User: The target is 6-carboxy-5,6,7,8-tetrahydropterin synthase: MSDSRYKVRVSKDYLVFCSGHFITYLGDQCERIHGHNYRVAVEVEDDLDQNHYVFDFIALKDLTHAITDELDHRMLLPTESTQILLEDDGPNWRVRYQDRYWSFPRNECALLPIANTTAELLANYIAGRLREALTSRGLALPRVMRVEVEESFGQSAEVEWRK

The starting design is an 83-residue minibinder: MLEIYEEDFSEEALEEVLKEVEEYAREKGYNAEEVKRKAREAFERGKLRFAEFVVEGYRFALKLEFLPNGEVLLVILVLKRKR

In silico complex, binder last:
Amino acid sequence: MSDSRYKVRVSKDYLVFCSGHFITYLGDQCERIHGHNYRVAVEVEDDLDQNHYVFDFIALKDLTHAITDELDHRMLLPTESTQILLEDDGPNWRVRYQDRYWSFPRNECALLPIANTTAELLANYIAGRLREALTSRGLALPRVMRVEVEESFGQSAEVEWRK
Amino acid sequence: MLEIYEEDFSEEALEEVLKEVEEYAREKGYNAEEVKRKAREAFERGKLRFAEFVVEGYRFALKLEFLPNGEVLLVILVLKRKR
Repeated sequence: MSDSRYKVRVSKDYLVFCSGHFITYLGDQCERIHGHNYRVAVEVEDDLDQNHYVFDFIALKDLTHAITDELDHRMLLPTESTQILLEDDGPNWRVRYQDRYWSFPRNECALLPIANTTAELLANYIAGRLREALTSRGLALPRVMRVEVEESFGQSAEVEWRK
Repeated sequence: MLEIYEEDFSEEALEEVLKEVEEYAREKGYNAEEVKRKAREAFERGKLRFAEFVVEGYRFALKLEFLPNGEVLLVILVLKRKR
């Protein structure tokens, strides 16, 4: 019986999303609007003895790419924020932070069920979406999954979850 | 595999979680002893569901996620650089 473990890592130049955002911080502050070219890497790890099949690299790559496509060229808006207020205007999302106001066309927004569009919460969001995608396809979750989101050179966040 | 039910959160469950956290920190090259110590303190403040702390400039956030199928995930989030 093999003691080997396997690790599959997906890190391709096209697993990126260019998005606008701003985050809240220090309890009473909000960044000026700006954007990043986010890069995503995903890694899964499991025991060969527990699962005799190697995790499908192509499927992981395609699922990750589909998720980044949903975020790409979008204004990222946090639906669970208590400070950034979102109002559906029909053709637009109206966005307010204290006395500051924005309006974005609906089809240019990605509304995310997170409290803040920080790199760490984006990484966790992507990890959750991957779990949902695997579960919906009847696939067992791997023992470990890692998602890294890099928002700029030298600044990234990593989520790792373990069963 | 973590086998912790939401209503069964106990000292034994905490020790199992901290063992996993220590292992993670060692694998990644963080100060495992300090990470484990601060994680314990933070989990106790968060009623064993949630922990946030800083070790040597790295910000950690830990939580347990309970999946509909009964599985429990230890989610470890580390911010590698401050903004």

How does it sit on the target?

Expert: Its third strand pairs with a target strand, with backbone hydrogen bonds from binder L74, I76 and V78 to target R162, E160 and E158. On the binder's first helix, E20, E23 and E27 form salt bridges with target R162, while Y24 and K28 engage target E158. None of these binders has been made or assayed; structures and outcomes alike are computed. Each candidate is compared with the reference, the best design so far.

User: Binder L77, on the third strand, rests against target E120 and V159. Does L77N reduce affinity?

Expert: No, predicted affinity stays about the same, and L77 remains. Asparagine keeps both contacts and adds a hydrogen bond to the backbone of target E120, which may just offset the cost of burying a polar group.

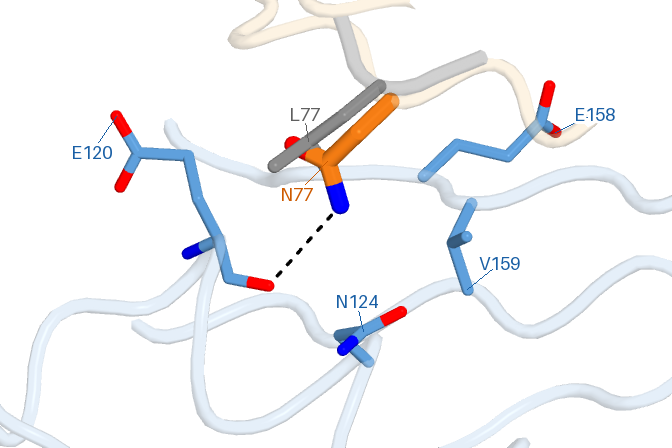
L77N is shown with the old side chain gray, the new one orange, and target E120, N124, E158 and V159 blue. Here and below, any dashes link polar atoms that lie close in one sampled model; the text goes by what most predictions agree on, which may be fewer bonds.

User: The binder's last residue, R83, forms salt bridges with target E120 and E151. What effect does R83A have?

Expert: None, by prediction. Alanine makes no lasting contact, so those bridges from a presumably mobile tail seem to add little. The reference stands.

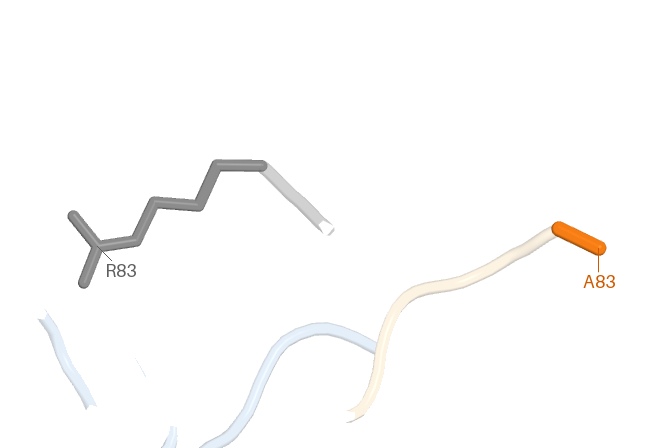
R83A is shown with the old binder laid onto the new pose.

User: Binder V75, on the third strand, grazes target N124, V159, E160 and W161. Does V75A weaken binding?

Expert: Yes, it is predicted to, and the candidate cannot be placed reliably on the target. Despite its light contacts, valine may fill useful space or help keep the strand extended.

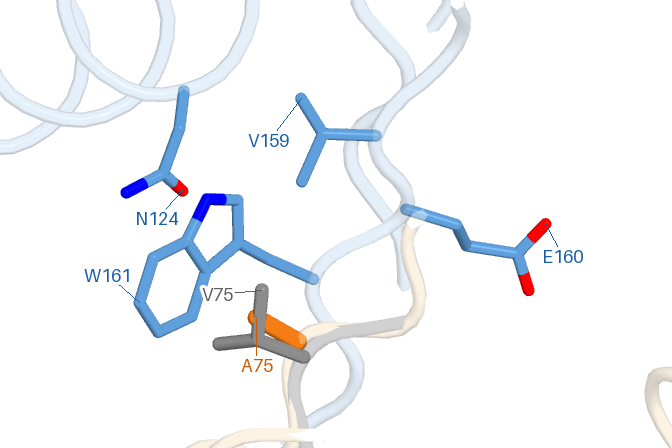
V75A is shown with target N124, V159, E160 and W161.

User: Binder I76 pairs its backbone with target E160. Would I76H be preferred over the reference?

Expert: No, the reference is expected to bind better, and the candidate's position is uncertain. Histidine has the same backbone groups, so isoleucine's side chain probably supports the strand that presents them.

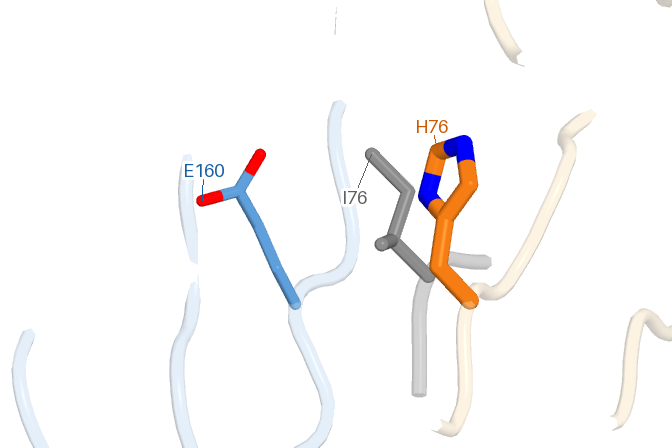
I76H is shown beside target E160.

User: On the first helix, binder E23 forms a salt bridge with target R162. Does E23Q reduce affinity?

Expert: No, computed affinity is much the same, so E23 stays. Glutamine only brushes target R162, but binder E20 and E27 may make the lost bridge redundant.

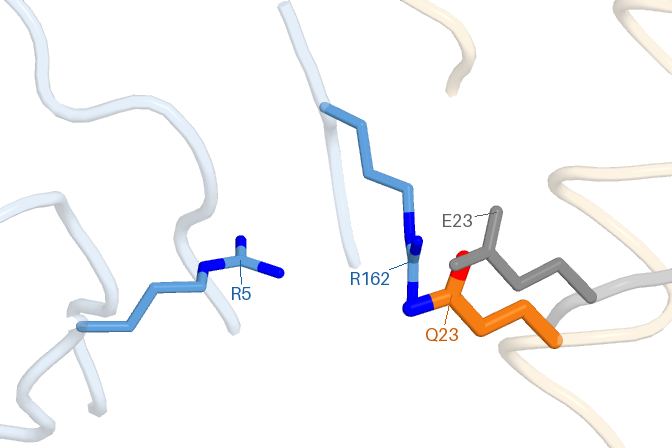
E23Q is shown with target R5 and R162.

User: E23F replaces that same partner of target R162 with an aromatic ring. What is the consequence?

Expert: Decline, as modelled, with no dependable placement on the target. Since glutamine is tolerated, the ring's bulk or hydrophobicity is a likelier cause than the lost charge.

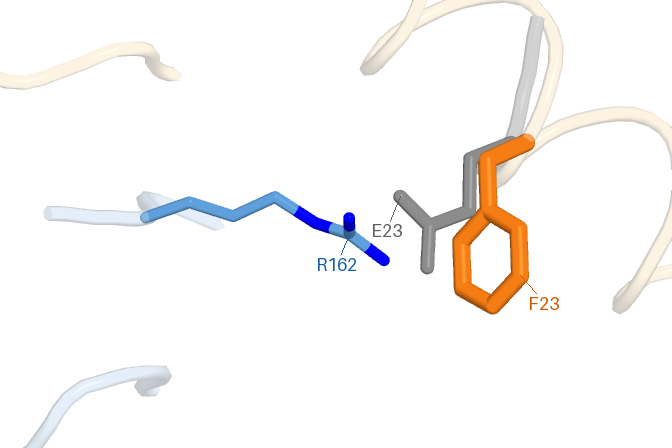
E23F is shown near target R162, with the variant laid onto the earlier design's pose.

User: Does E23K, reversing the charge that faces target R162, weaken binding?

Expert: No, predicted binding looks unaffected, and the reference stands. Lysine puts a positive charge near that arginine, but its flexibility may let it ease the repulsion.

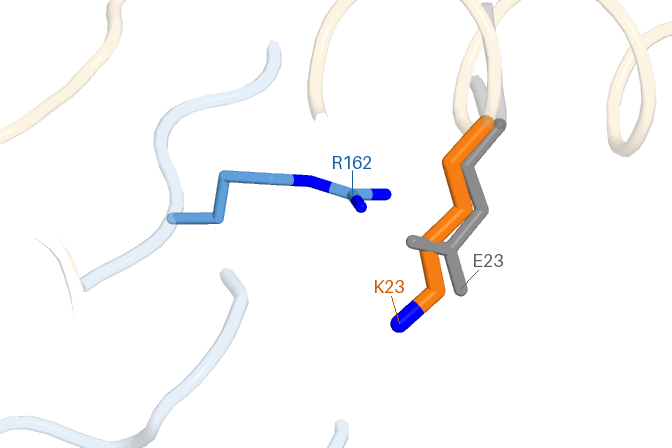
E23K is shown beside target R162.

User: Back at binder I76, paired with target E160, would I76T be preferred over the reference?

Expert: No, the reference is predicted to bind better, and no clear binding arrangement emerges for the candidate. Threonine keeps isoleucine's branching, so this result and histidine's together suggest that the position needs nonpolar bulk.

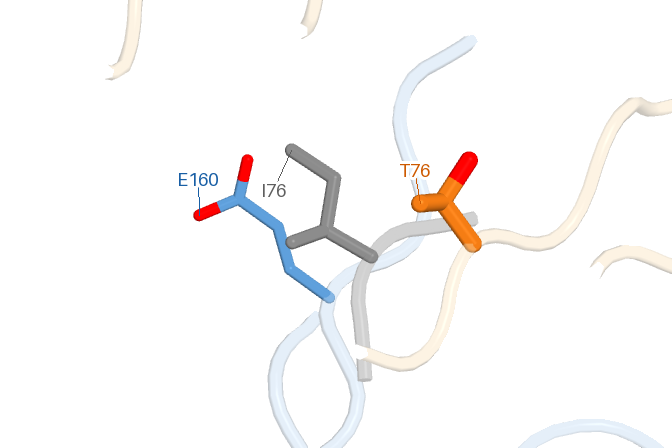
I76T is shown beside target E160.

User: Does L77M, replacing the binder leucine against target E120 and V159, reduce affinity?

Expert: No, it raises predicted affinity greatly and becomes the reference. Methionine lies against target N124 and V159, while binder L73 loses contact with target R131 and K163. A flexible, unbranched chain probably fits better between the target's helix and strand than leucine or asparagine.

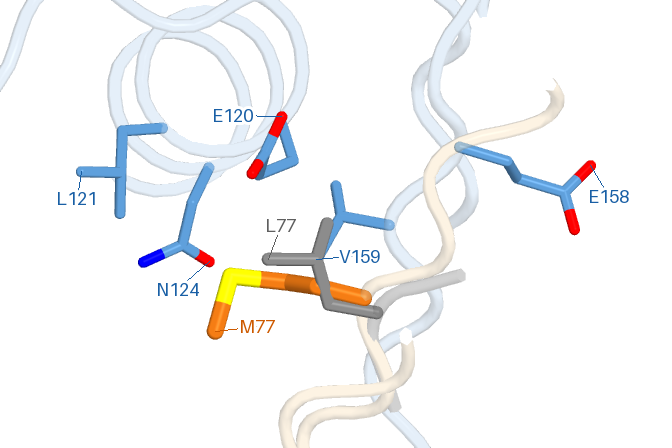
L77M is shown with target E120, L121, N124, E158 and V159.

User: Binder L67, on the second strand, lightly contacts target R131 and K163. How would you sum up L67Y?

Expert: A large predicted decline. Tyrosine only skims target R131 and W161. Binder L73 regains its contacts with target R131 and K163, but binder E65 loses its salt bridge to that arginine. The ring may disturb its neighbours while adding little itself.

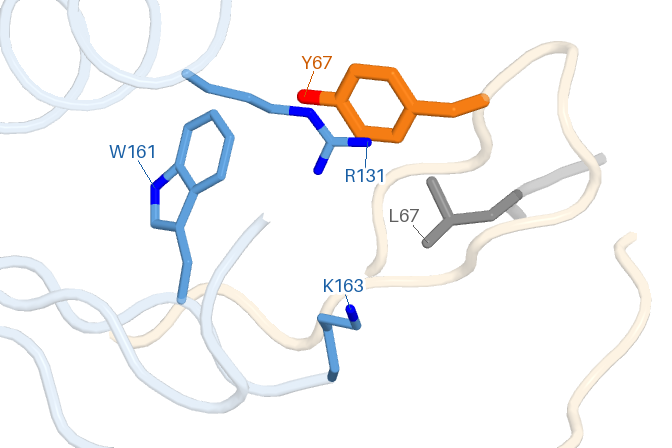
L67Y is shown with target R131, W161 and K163.

User: Binder M77 sits against target N124 and V159. Does M77H weaken binding?

Expert: Yes, sharply, in the prediction. Histidine touches the same residues, binder E23 gains a salt bridge to target R5, and binder L73 meets target K163, so the contacts do not explain the loss. A rigid, polar ring may suit this space poorly.

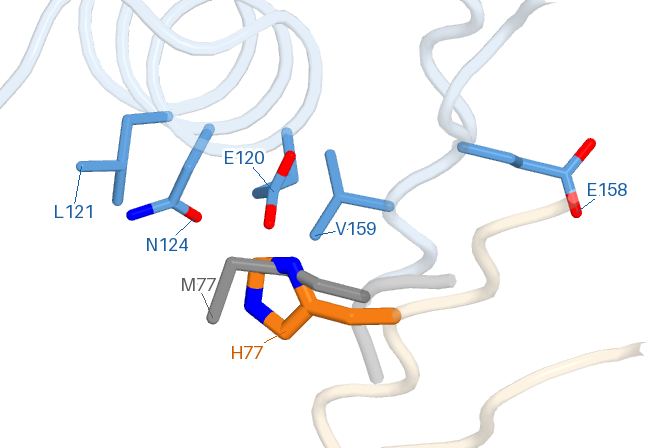
M77H is shown with target E120, L121, N124, E158 and V159.

User: Binder L73, on the third strand, now leans on target L141 and W161. Would L73F be preferred over the reference?

Expert: Yes, it is predicted to bind better and is carried forward with M77. Phenylalanine keeps those contacts and reaches target R162 and K163, probably covering the patch more fully. Binder E65 trades its bridge to target R131 for contact with target W161, and binder K80 meets target E158.

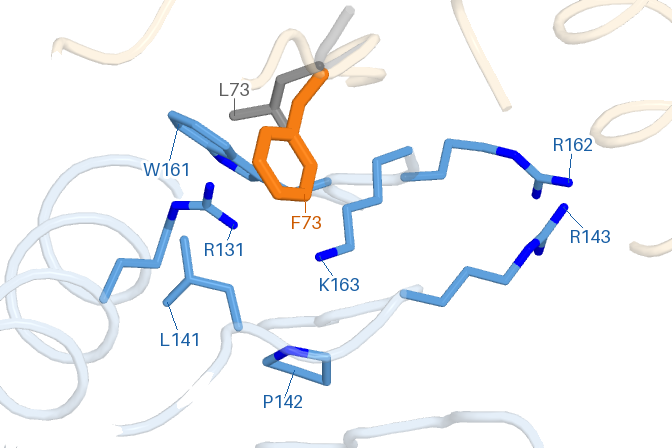
L73F is shown with target residues including L141, W161, R162 and K163.

User: Binder E52, on the first strand, has no persistent target contact. Does E52I reduce affinity?

Expert: No, modelled affinity hardly moves, and E52 stays. Isoleucine also makes no lasting contact, which suggests the position lies outside the interface.

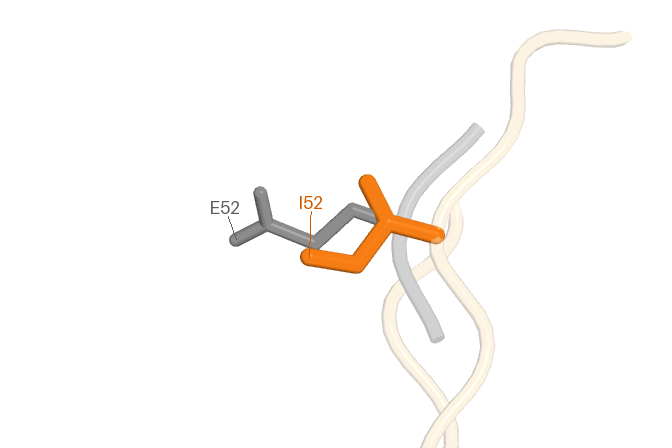
E52I is shown with no target residue close enough to draw.

User: Binder K28, on the first helix, bridges to target E158 near the like-charged target R146, while binder K82, in the tail, has no stable contact. What is the verdict on K28R+K82L?

Expert: Improvement in predicted binding, and both substitutions enter the reference. Arginine bridges to target E148 and E158 and lies against target R146 despite their shared charge; leucine has no steady partner. Binder Y30 gains a hydrogen bond to target E158, and binder L74 and V78 settle against target R162 and E158, respectively. Arginine's broad charged group is a plausible cause, but neither substitution is tried alone.

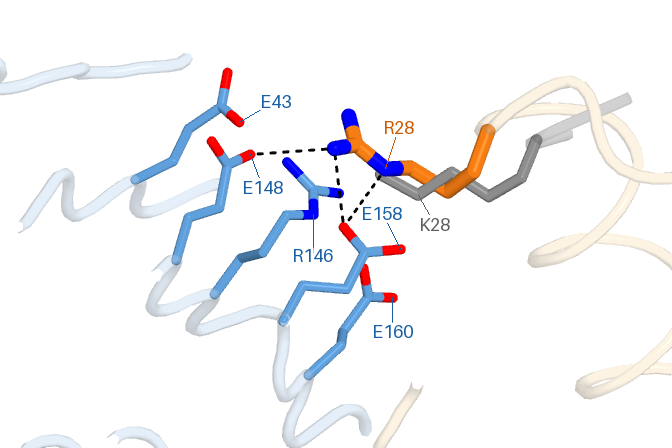
K28R is shown with target E43, R146, E148, E158 and E160.

User: Binder F73 covers target L141, W161, R162 and K163. Does F73I weaken binding?

Expert: Yes, computed binding is weaker. Isoleucine reaches the same residues, but binder Y30 loses its hydrogen bond to target E158, and binder E65 and L74 lose their packing against target W161 and R162. The flat ring may seat the surrounding interface better than either leucine or isoleucine.

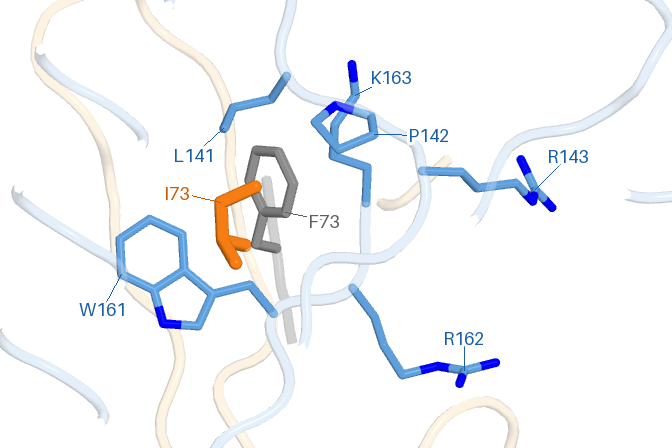
F73I is shown with target residues including L141, W161, R162 and K163.

User: Binder R28 bridges to target E148 and E158 alongside target R146. Would R28D be preferred over the reference?

Expert: No, the reference is expected to bind better. Aspartate gains a salt bridge to target R146 but sits near the acidic target residues E158 and E160, and binder Y30's hydrogen bond and V78's packing are lost. This mostly acidic patch seems to favor a long, positive side chain.

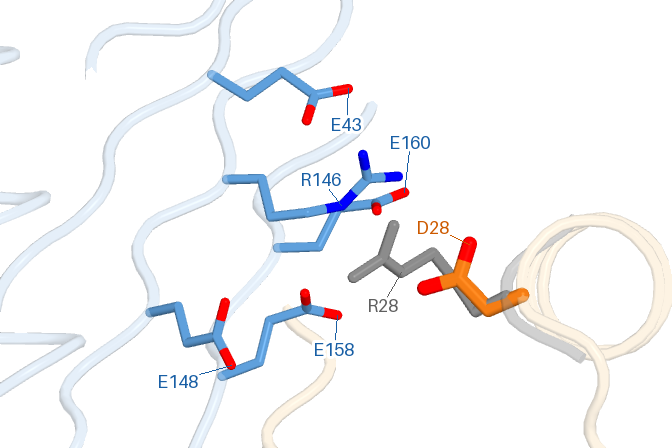
R28D is shown with target E43, R146, E148, E158 and E160.

User: Binder R83 now only grazes target Q155. Does R83Q reduce affinity?

Expert: No, predicted affinity is about level, so R83 stays. Glutamine finds no regular partner, suggesting, as alanine does, that this end position matters little.

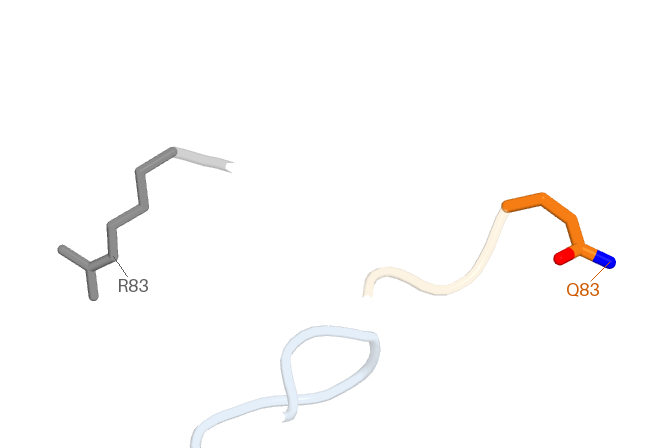
R83Q is shown with the old binder laid onto the new pose.

User: Binder M77 contacts target N124 and V159, while L79 on the same binder strand brushes target E120, S156 and A157. How would you sum up M77S+L79M?

Expert: A steep predicted decline. Serine scarcely reaches target E158 and V159, although the new methionine rests on target E120 and A157 and binder E27 gains a bridge to target R5. Binder R28 loses its bridge to target E148, binder Y30 its hydrogen bond to target E158, and binder R81 its packing against target Q155. Lost bulk at position 77 may be responsible, but the two effects cannot be separated.

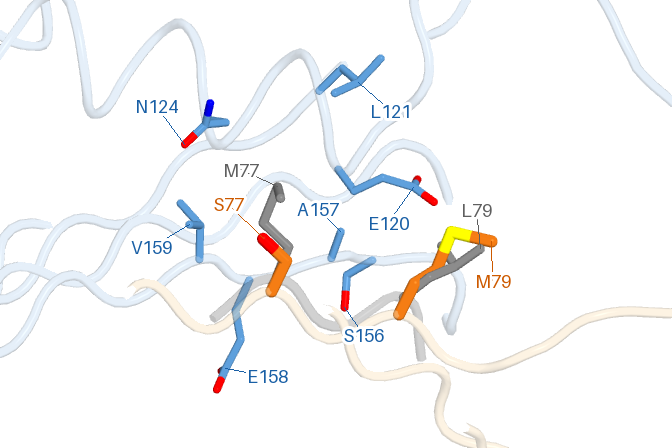
M77S+L79M is shown with target residues including E120, N124, A157, E158 and V159.

User: Which design is best overall?

Expert: The one carrying K28R+L73F+M77's substitution L77M, together with K82L, has a confidently modelled interface and is predicted to bind far better than the start: MLEIYEEDFSEEALEEVLKEVEEYARERGYNAEEVKRKAREAFERGKLRFAEFVVEGYRFALKLEFLPNGEVFLVIMVLKRLR

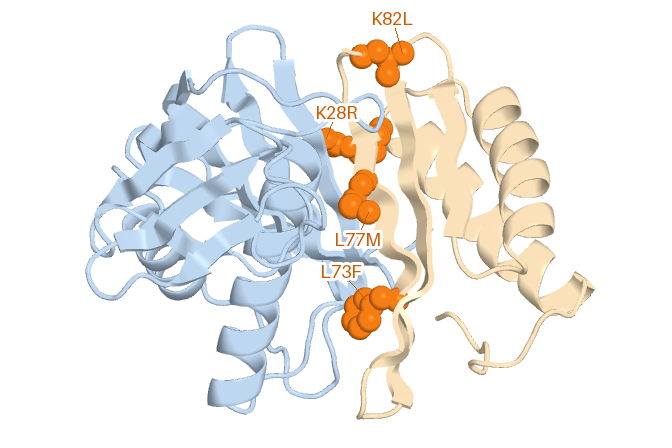
The final complex is shown with the target pale blue, the binder pale orange, and side chains that differ from the start as orange spheres.

User: What does this target want from a binder?

Expert: The predictions favor backbone pairing along the target's strand, from binder L74, I76, V78 and K80 to target R162, E160, E158 and S156. Along that binder segment they favor flexible, nonpolar methionine at 77 against target N124 and V159, an aromatic ring at 73 over target L141 and W161, and branched hydrophobic residues at 75 and 76. On the binder's helix, a long, positive residue at 28 appears to suit target E148 and E158, while acidic residues face target R162.

They disfavor alanine at binder position 75, polar residues at 76, histidine at 77, isoleucine at 73, aspartate at 28, and the aromatic rings tried at 23 and 67. The charge at binder position 23 and the substitutions tried at 52 and 83 make little predicted difference.